# Substitutions in a nanobody against XisI

An asparagine at the end of a strand marks this site on XisI, a protein from Cyanophyceae: the nanobody's CDR3 runs alongside it, held by backbone hydrogen bonds. All structures and binding effects here are computed, and only experiments could confirm them.

Target sequence: MDKVDKYGEIIQKVIQEYAGDRYTRKDVDRELIFDTKNHHYQIVNVGWEGDRRVYGCVLHFDIKGEKIWLQYNGTEIDFAEELVKAGVAHQDIVISFHSPFMRQFTEYSIG

Starting nanobody: EVQLVESGGGLVQPGGSLTLSCAASGFTVSKNLMAWYRQAPGKKRELVAGINSDGIKAYMDSVKGRFTISRDNAKNSVYLQMNSLRAEDTAVYYCARVILSTKRNKQYYHWGQGTLVTVSS

Here is the predicted structure of the unmutated complex.
């Protein structure tokens, strides 16, 4: 199993453990969207709260150039560290929402 | 209560030098990522330099070799030594505490009020 396939399986497991919590909002679905060929992995909330449309990304990972890009983290969970706990090296993780200049100041990859 | 107070701005001729100071209270400078930003009239605020808790320094290319960021832990202060100043360095300079969160999809900032630097003949 190559590195990218291993990372894809890690991302899916991390997402499923988070989403496997039985908590769901009434009339709002938590959709898991896995593109295992091109390596795009998301959680999206979709539904209604009364008369209000609910549509939004909760979590988004990509694999690009053998690195995991955390594109969006709308949660209070440190998913970059969850990947490290699951065996991903710090230098294989890019925190996409830190500016490229600021990535120099962390243990994570510049990109 | 977190406060950042910049000082040391003023009028200087091209080729001149100036030292900016940032006195911090309510947190420890040496345990934080600190940065200088600047904003020229009608332009977006832009990063100039940063120094993290490990003492790693980084600079934008436009100021590399001319500006030096430093800190004095005893005075809980950050400095920007600006040499070989040019007209295009004219801006309000802001000191910032930068928090690089891995949660909630954000970088967070605490800003000072700024100090004006004018480079003019």
């Amino acid at each position: 199993m190559d590195k990218v396939d291993k990372y894809g399986e890690i991302i899916q497991k991390v997402i499923q453990e988070y989403a496997g919590d039985r908590y769901t909002r009434k009339d709002v679905d938590r959709e898991l969207i896995f593109d295992t060929k091109n390596h795009h992995y998301q959680i999206v909330n979709v539904g209604w709260e009364g008369d209000r449309r609910v549509y939004g990304c909760v979590l988004h990972f990509d694999i690009k150039g053998e690195k995991i890009w955390l594109q969006y983290n709308g949660t209070e969970i440190d998913f970059a560290e969850e990947l490290v706990k699951a065996g991903v090296a710090h230098q294989d993780i890019v925190i996409s929402f830190h500016s490229p200049f600021m990535r120099q100041f962390t243990e994570y990859s510049i990109g | 209560e977190v406060q950042l107070v910049e000082s040391g701005g003023g009028l200087v001729q091209p080729g001149g030098s100036l030292t900016l100071s940032c006195a911090a209270s309510g947190f420890t400078v040496s345990k934080n990522l600190m940065a200088w930003y600047r904003q020229a009239p009608g332009k977006k605020r832009e990063l100039v330099a940063g120094i993290n808790s490990d003492g790693i320094k980084a600079y934008m290319d436009s100021v590399k070799g001319r500006f030096t960021i430093s800190r004095d832990n005893a005075k809980n202060s950050v400095y920007l030594q600006m040499n070989s100043l040019r007209a295009e360095d004219t801006a309000v300079y802001y000191c910032a505490r930068v928090i690089l969160s891995t949660k909630r999809n954000k970088q967070y900032y605490h800003w000072g009020q700024g100090t004006l630097v004018t480079v003019s003949s």

Numbering is sequential along each chain, not by an antibody scheme. CDR3 follows target Asn73, the acidic loop carrying Glu76 and Asp78, and His98 nearby. Binder Leu33, Leu47, Asn52, Ala58, Met60 and Val98 cover a helical patch made of target Phe101, Met102 and Phe105. Each variant is built on and compared with the template, the best design so far.

## Leu33Ile and Lys103Pro

This pair is predicted to be harmless, and the template stays. Binder Ile33 meets target Phe105 as leucine does. Proline keeps the lysine's contacts with target Glu76 and Asp78 and adds Ile77, so a positive charge seems dispensable here despite the acidic neighbors.

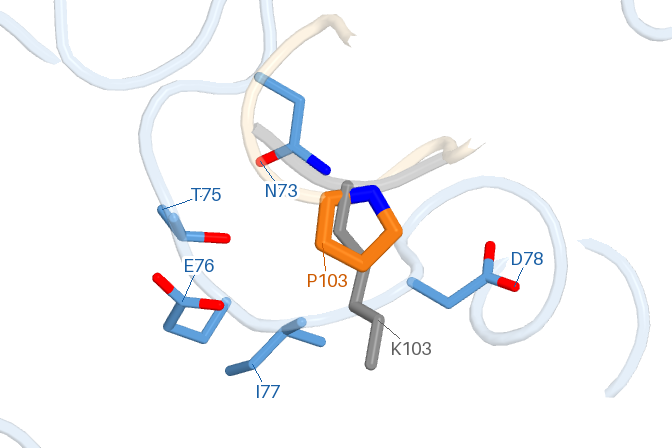
Lys103Pro beside target Glu76, Ile77 and Asp78, with the old side chain gray, the new one orange and target residues blue. Here and below, any dashes link polar atoms that lie close in one sampled model; some don't hold up in repeat predictions, and the text doesn't count them.

## Leu33Val and Leu100Tyr

Predicted affinity falls sharply. Valine still touches target Phe105 and adds Met102, while tyrosine keeps target His98 but trades Met102 for Thr106. Binder Leu47 also leaves that methionine. The ring may fit the leucine's space poorly, though either substitution could be responsible.

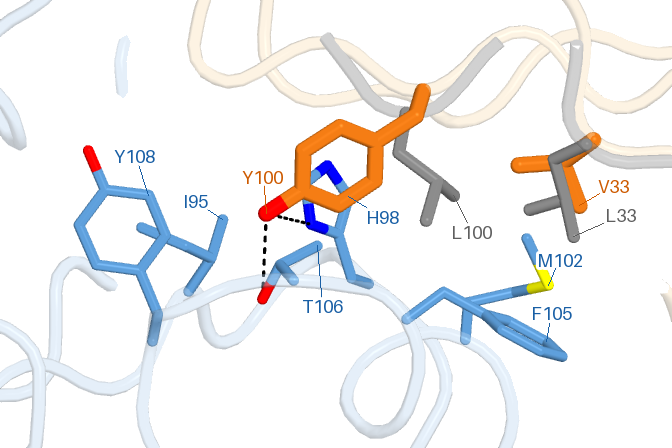
Leu100Tyr and Leu33Val with target His98, Met102, Phe105 and Thr106.

## Ile51Phe and Gln107Glu

Predicted affinity hardly moves, and neither substitution is kept. Binder position 51 only grazes target Phe105 with either side chain. Glutamate, close to glutamine in shape, preserves the contacts with target His98 and the Ser99 backbone and adds a hydrogen bond to the serine side chain.

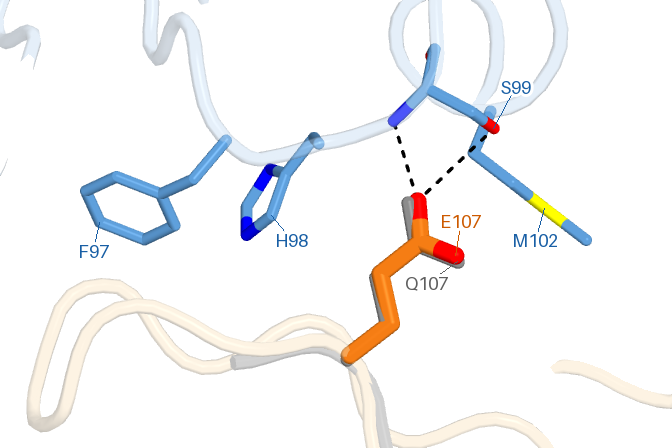
Gln107Glu near target His98 and Ser99.

## Ile56Val and Arg104Gly

These substitutions are predicted to improve binding, and both enter the template. Binder position 56 remains on the fringe of target Phe105. Glycine keeps the backbone bond to target Asn73 but gives up the Glu76 salt bridge and the bonds to Gly74 and Thr75; binder Asn105 also loses its bonds to target Asn73. In exchange, binder Thr102 reaches target Ala80, and binder Lys103 and Gln107 gain hydrogen bonds. The loop may be resettling, but the contacts do not clearly explain the gain.

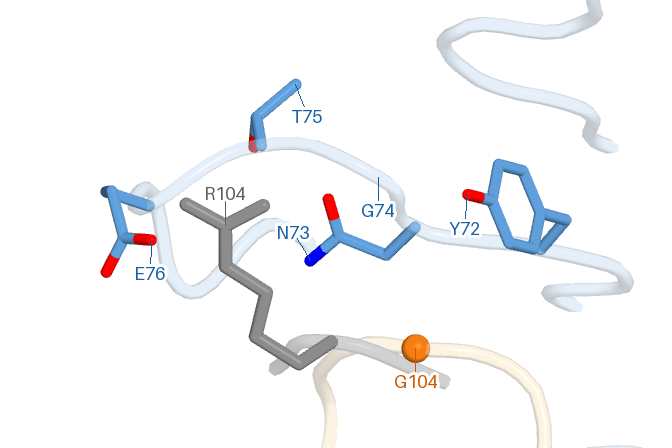
Arg104Gly along target Asn73 through Glu76.

## Leu33His and Lys103Gly

The combination is computed to be strongly unfavorable. Histidine contacts target Met102 instead of Phe105, and glycine forfeits the lysine's packing and hydrogen bond with target Glu76. Binder Thr102 loses its bond to target Asp78. Both the hydrophobic patch and the acidic loop appear less well held.

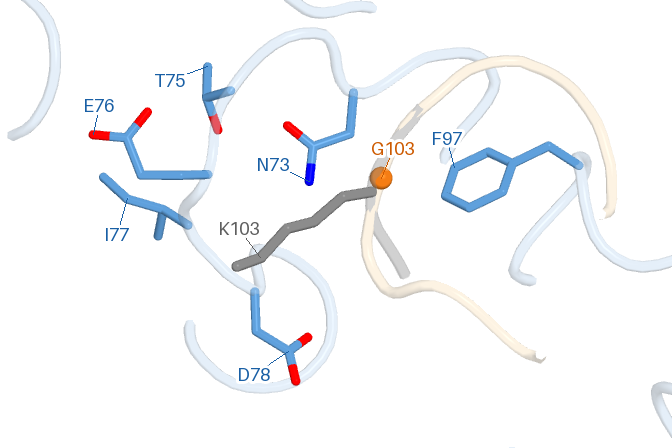
Lys103Gly near target Asn73, Glu76 and Phe97.

## Gly50Tyr and Gly104Phe

Replacing both glycines is expected to hurt badly. Phenylalanine lies along target Gly74 through Glu76, and the loop regains backbone bonds. Tyrosine reaches target Phe101 and Phe105, but binder Leu47, Ala58 and Met60 lose contacts with that helix. A ring at position 50 may wedge its neighbors away.

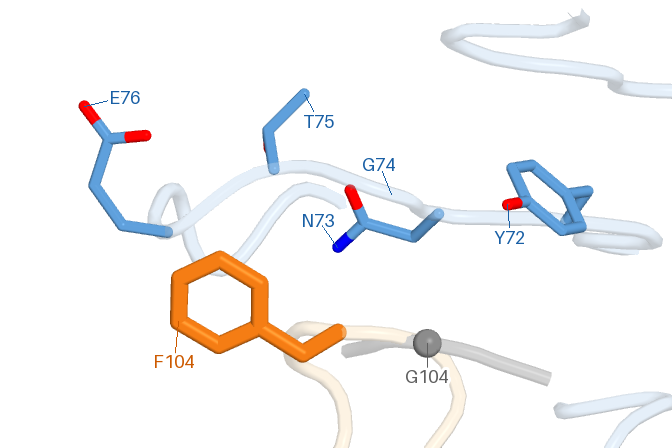
Gly104Phe with target Asn73 through Glu76.

## Leu100Tyr and Thr102Leu

Here predicted affinity falls steeply. In the template, binder Thr102 hydrogen-bonds to target Asp78 and nestles against Ala80, Ile95 and Tyr108. Leucine, larger and without a hydroxyl, exchanges these for simple contact with the aspartate. Tyrosine retains target His98 and Met102 but loses Thr106. Losing the threonine's fit is a plausible cause, though it is not isolated.

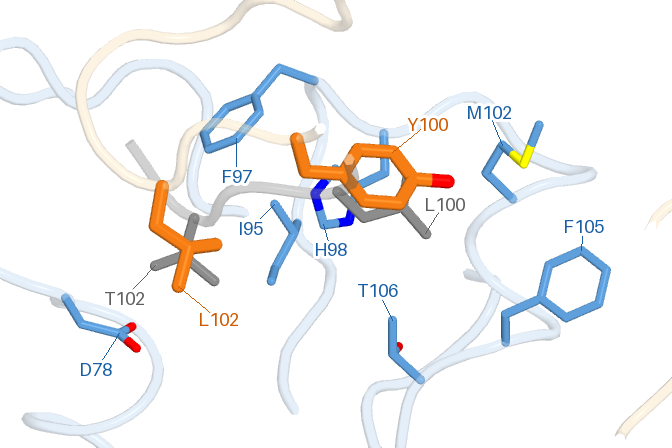
Thr102Leu and Leu100Tyr with target Asp78, Ile95, His98 and Met102.

## Gly104Arg and Lys106Gly

Predicted affinity rises, and this variant becomes the template. The returning arginine restores the salt bridge to target Glu76 and the bonds to Gly74 and Thr75, while binder Asn105 bonds to target Asn73 again. Whereas binder Lys106 only skims target Phe97, Gly106 makes a backbone hydrogen bond to target His98. Glycine's conformational freedom may let the loop form all these bonds together.

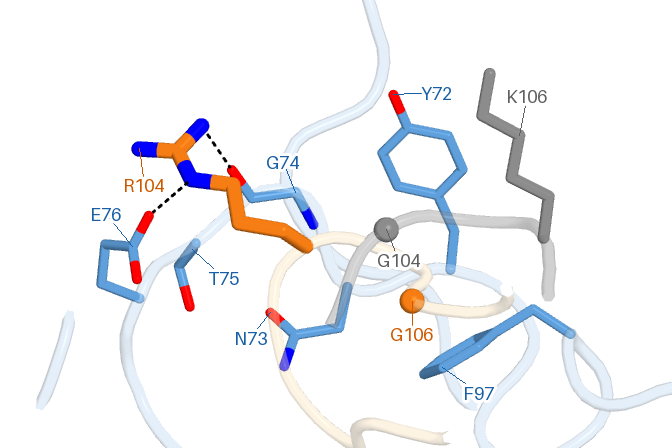
Gly104Arg and Lys106Gly with target Asn73, Glu76 and Phe97.

## Gly106Arg and Gln107Thr

This variant is predicted to impair binding. Arginine loses the glycine's bond to target His98 and finds little to replace it. Threonine, shorter than glutamine, scarcely reaches that histidine and drops the bonds to target Ser99.

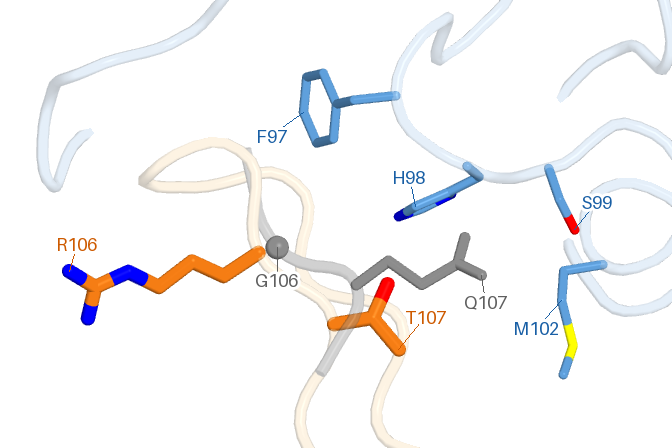
Gln107Thr and Gly106Arg near target Phe97, His98 and Ser99.

## Thr102Ser and Gly106Val

The pair is predicted to be very harmful. Serine keeps the backbone bond to target Asn73 but, despite its hydroxyl, loses the Asp78 bond along with the packing against Ala80, Ile95 and Tyr108. Threonine's methyl may both fill space and orient the hydroxyl. Valine also sacrifices the bond to target His98.

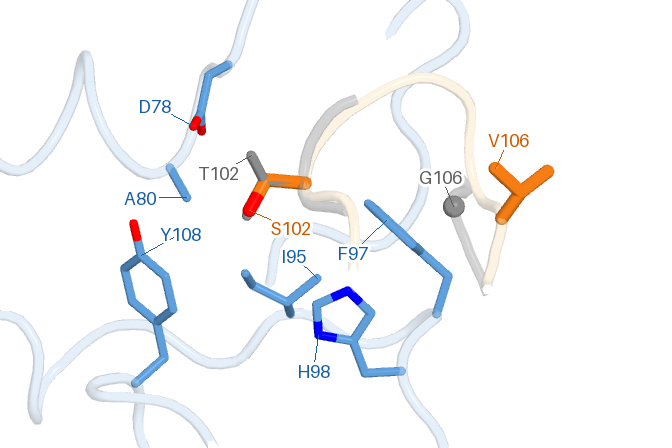
Thr102Ser and Gly106Val with target Asp78, Ile95, His98 and Tyr108.

## Arg104Glu and Asn105Asp

These acidic substitutions are computed to be highly unfavorable. The variant cannot be placed reliably, so its contacts are unknown. Repulsion is a reasonable guess, since negative charge arrives where the template's arginine pairs with target Glu76.

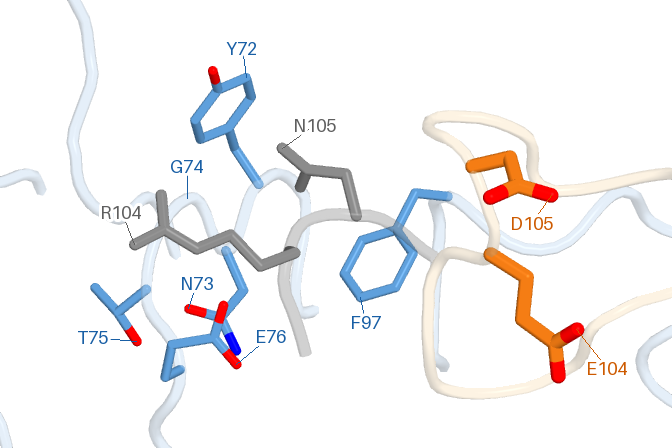
Arg104Glu and Asn105Asp laid onto the template's pose, beside target Asn73, Glu76 and Phe97.

## Arg104Tyr and Gln107Val

The predicted effect is neutral, leaving the template unchanged. Tyrosine loses the salt bridge but keeps the backbone bonds to target Asn73 and Thr75 and the packing along that loop. Valine gives up the bonds to target Ser99 and most contact with His98. Neither the arginine's charge nor the glutamine's bonds therefore appear essential.

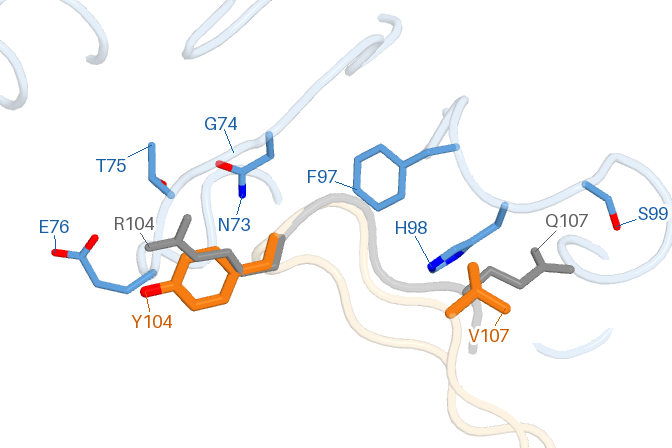
Arg104Tyr and Gln107Val with target Thr75, Glu76, His98 and Ser99.

## Leu100Val and Lys103Tyr

A large fall in predicted affinity follows. The shorter valine holds target His98 but no longer reaches Met102, and tyrosine keeps target Glu76 but loses Asp78. Binder Met60 and Gln107 lose packing too, suggesting a disturbance beyond the substituted positions.

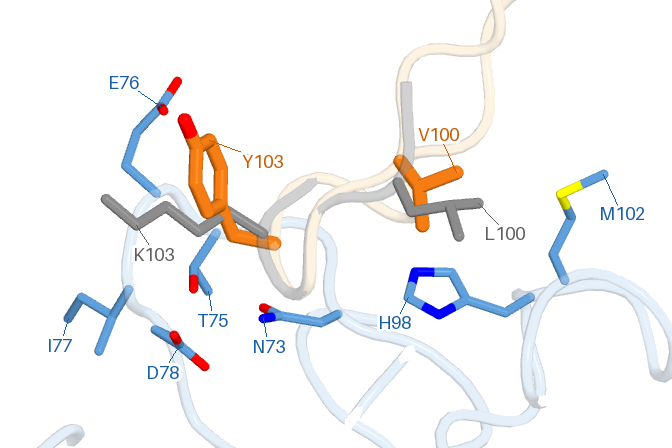
Lys103Tyr and Leu100Val with target Glu76, Asp78, His98 and Met102.

## Leu33Tyr and Gly106Phe

Together these are expected to hurt severely. No dependable model of the complex emerges, so contacts cannot explain the result. The rings might crowd the places where the template meets target Phe105 and His98.

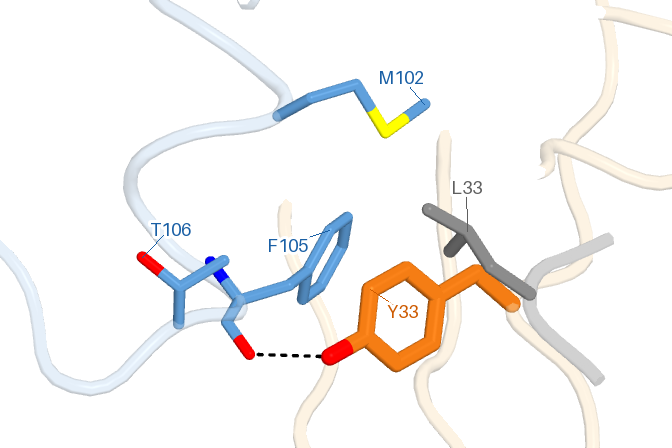
Leu33Tyr with target Met102, Phe105 and Thr106.

## Ser101Ile and Gln107Tyr

The substitutions are predicted to impair binding greatly. Isoleucine preserves the backbone bond to target His98, and tyrosine swaps the bonds to target Ser99 for contact with Met102. Binder Lys103 slips off target Asp78. Because the variant with binder Val107 tolerates losing those serine bonds, added bulk at either position is a likelier cause.

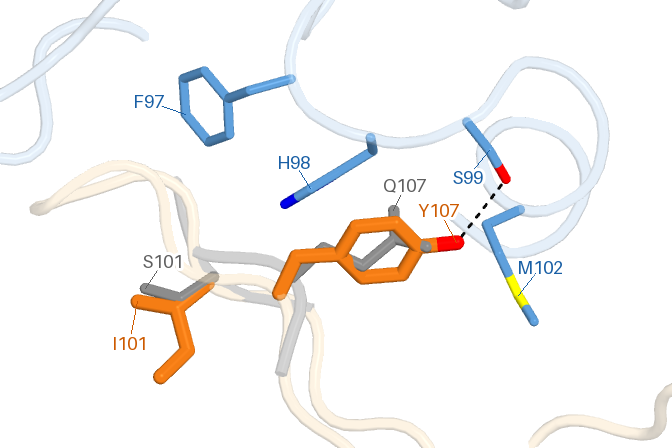
Gln107Tyr and Ser101Ile near target His98, Ser99 and Met102.

## Thr102Gln and Gly106Leu

Predicted affinity falls far below the template's. Glutamine still touches target Ile95 and Tyr108, but loses Ala80 and rests against Asp78 without a hydrogen bond. Leucine lacks the glycine's bond to target His98, and neighboring binder Gln107 loses contacts as well. Both side chains may be too large for this loop arrangement.

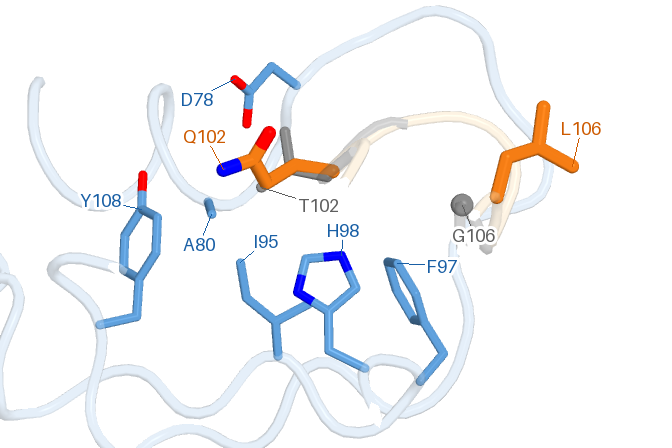
Thr102Gln and Gly106Leu with target Asp78, Ala80, Ile95 and His98.

## Gly50Phe and Lys103Asn

This change is computed to be very unfavorable. Phenylalanine contacts target Phe101 and Phe105, while binder Met60 and Leu33 lose their hold on those rings, echoing the apparent crowding with Gly50Tyr. Asparagine bonds to the backbone of target Glu76 but loses contact with Asp78.

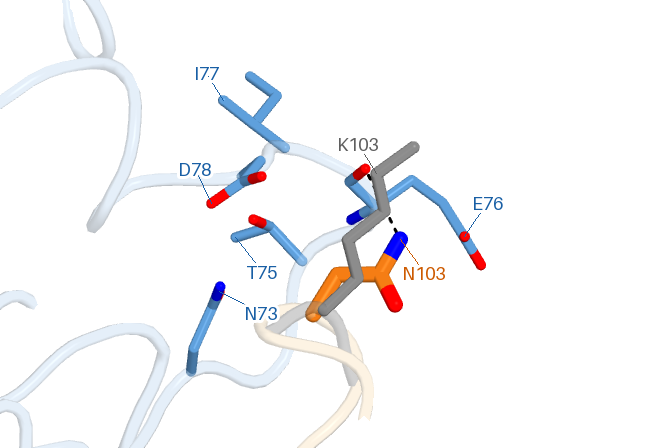
Lys103Asn beside target Glu76 and Asp78.

## The final design and what XisI wants

The best design overall comes from the Gly104Arg and Lys106Gly variant: EVQLVESGGGLVQPGGSLTLSCAASGFTVSKNLMAWYRQAPGKKRELVAGINSDGVKAYMDSVKGRFTISRDNAKNSVYLQMNSLRAEDTAVYYCARVILSTKRNGQYYHWGQGTLVTVSS

With arginine restored, it differs from the start only by Ile56Val and Lys106Gly. Its predicted binding is far better, and its interface is modelled with confidence. The glycine has the clearer structural rationale, but neither substitution is tested alone.

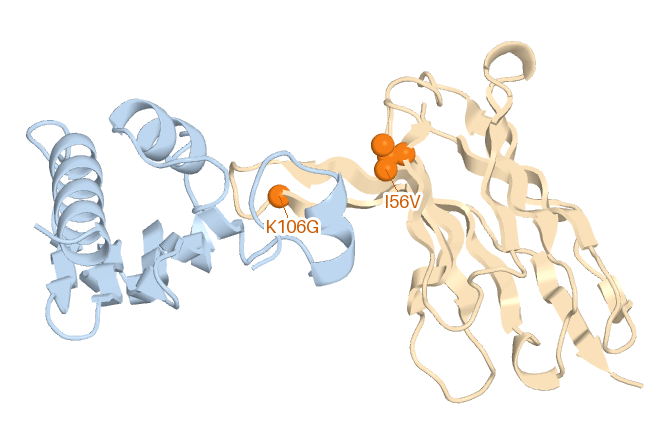
The final complex, with the target pale blue, the binder pale orange and side chains that differ from the start as orange spheres.

The predictions favor a CDR3 that binds extensively through its backbone, with binder positions 102, 104 and 105 bonding to target Asn73, and positions 101 and 106 to target His98. The best loop has Ser101, Asn105 and Gly106, with Leu100 spanning target His98 and Met102, and Thr102 offering a hydroxyl to target Asp78 and compact packing beside it. There is more latitude at binder 103 (lysine or proline), 104 (arginine, tyrosine or, in one setting, glycine) and 107 (glutamine, glutamate or valine).

Over target Phe101 and Phe105, the predictions favor leucine or isoleucine at binder 33 and glycine at 50, which seems to leave room for binder Ala58 and Met60. As far as paired substitutions can show, they argue against rings at binder 50, replacing Leu100 or Thr102, putting a side chain back at 106, and making both 104 and 105 acidic.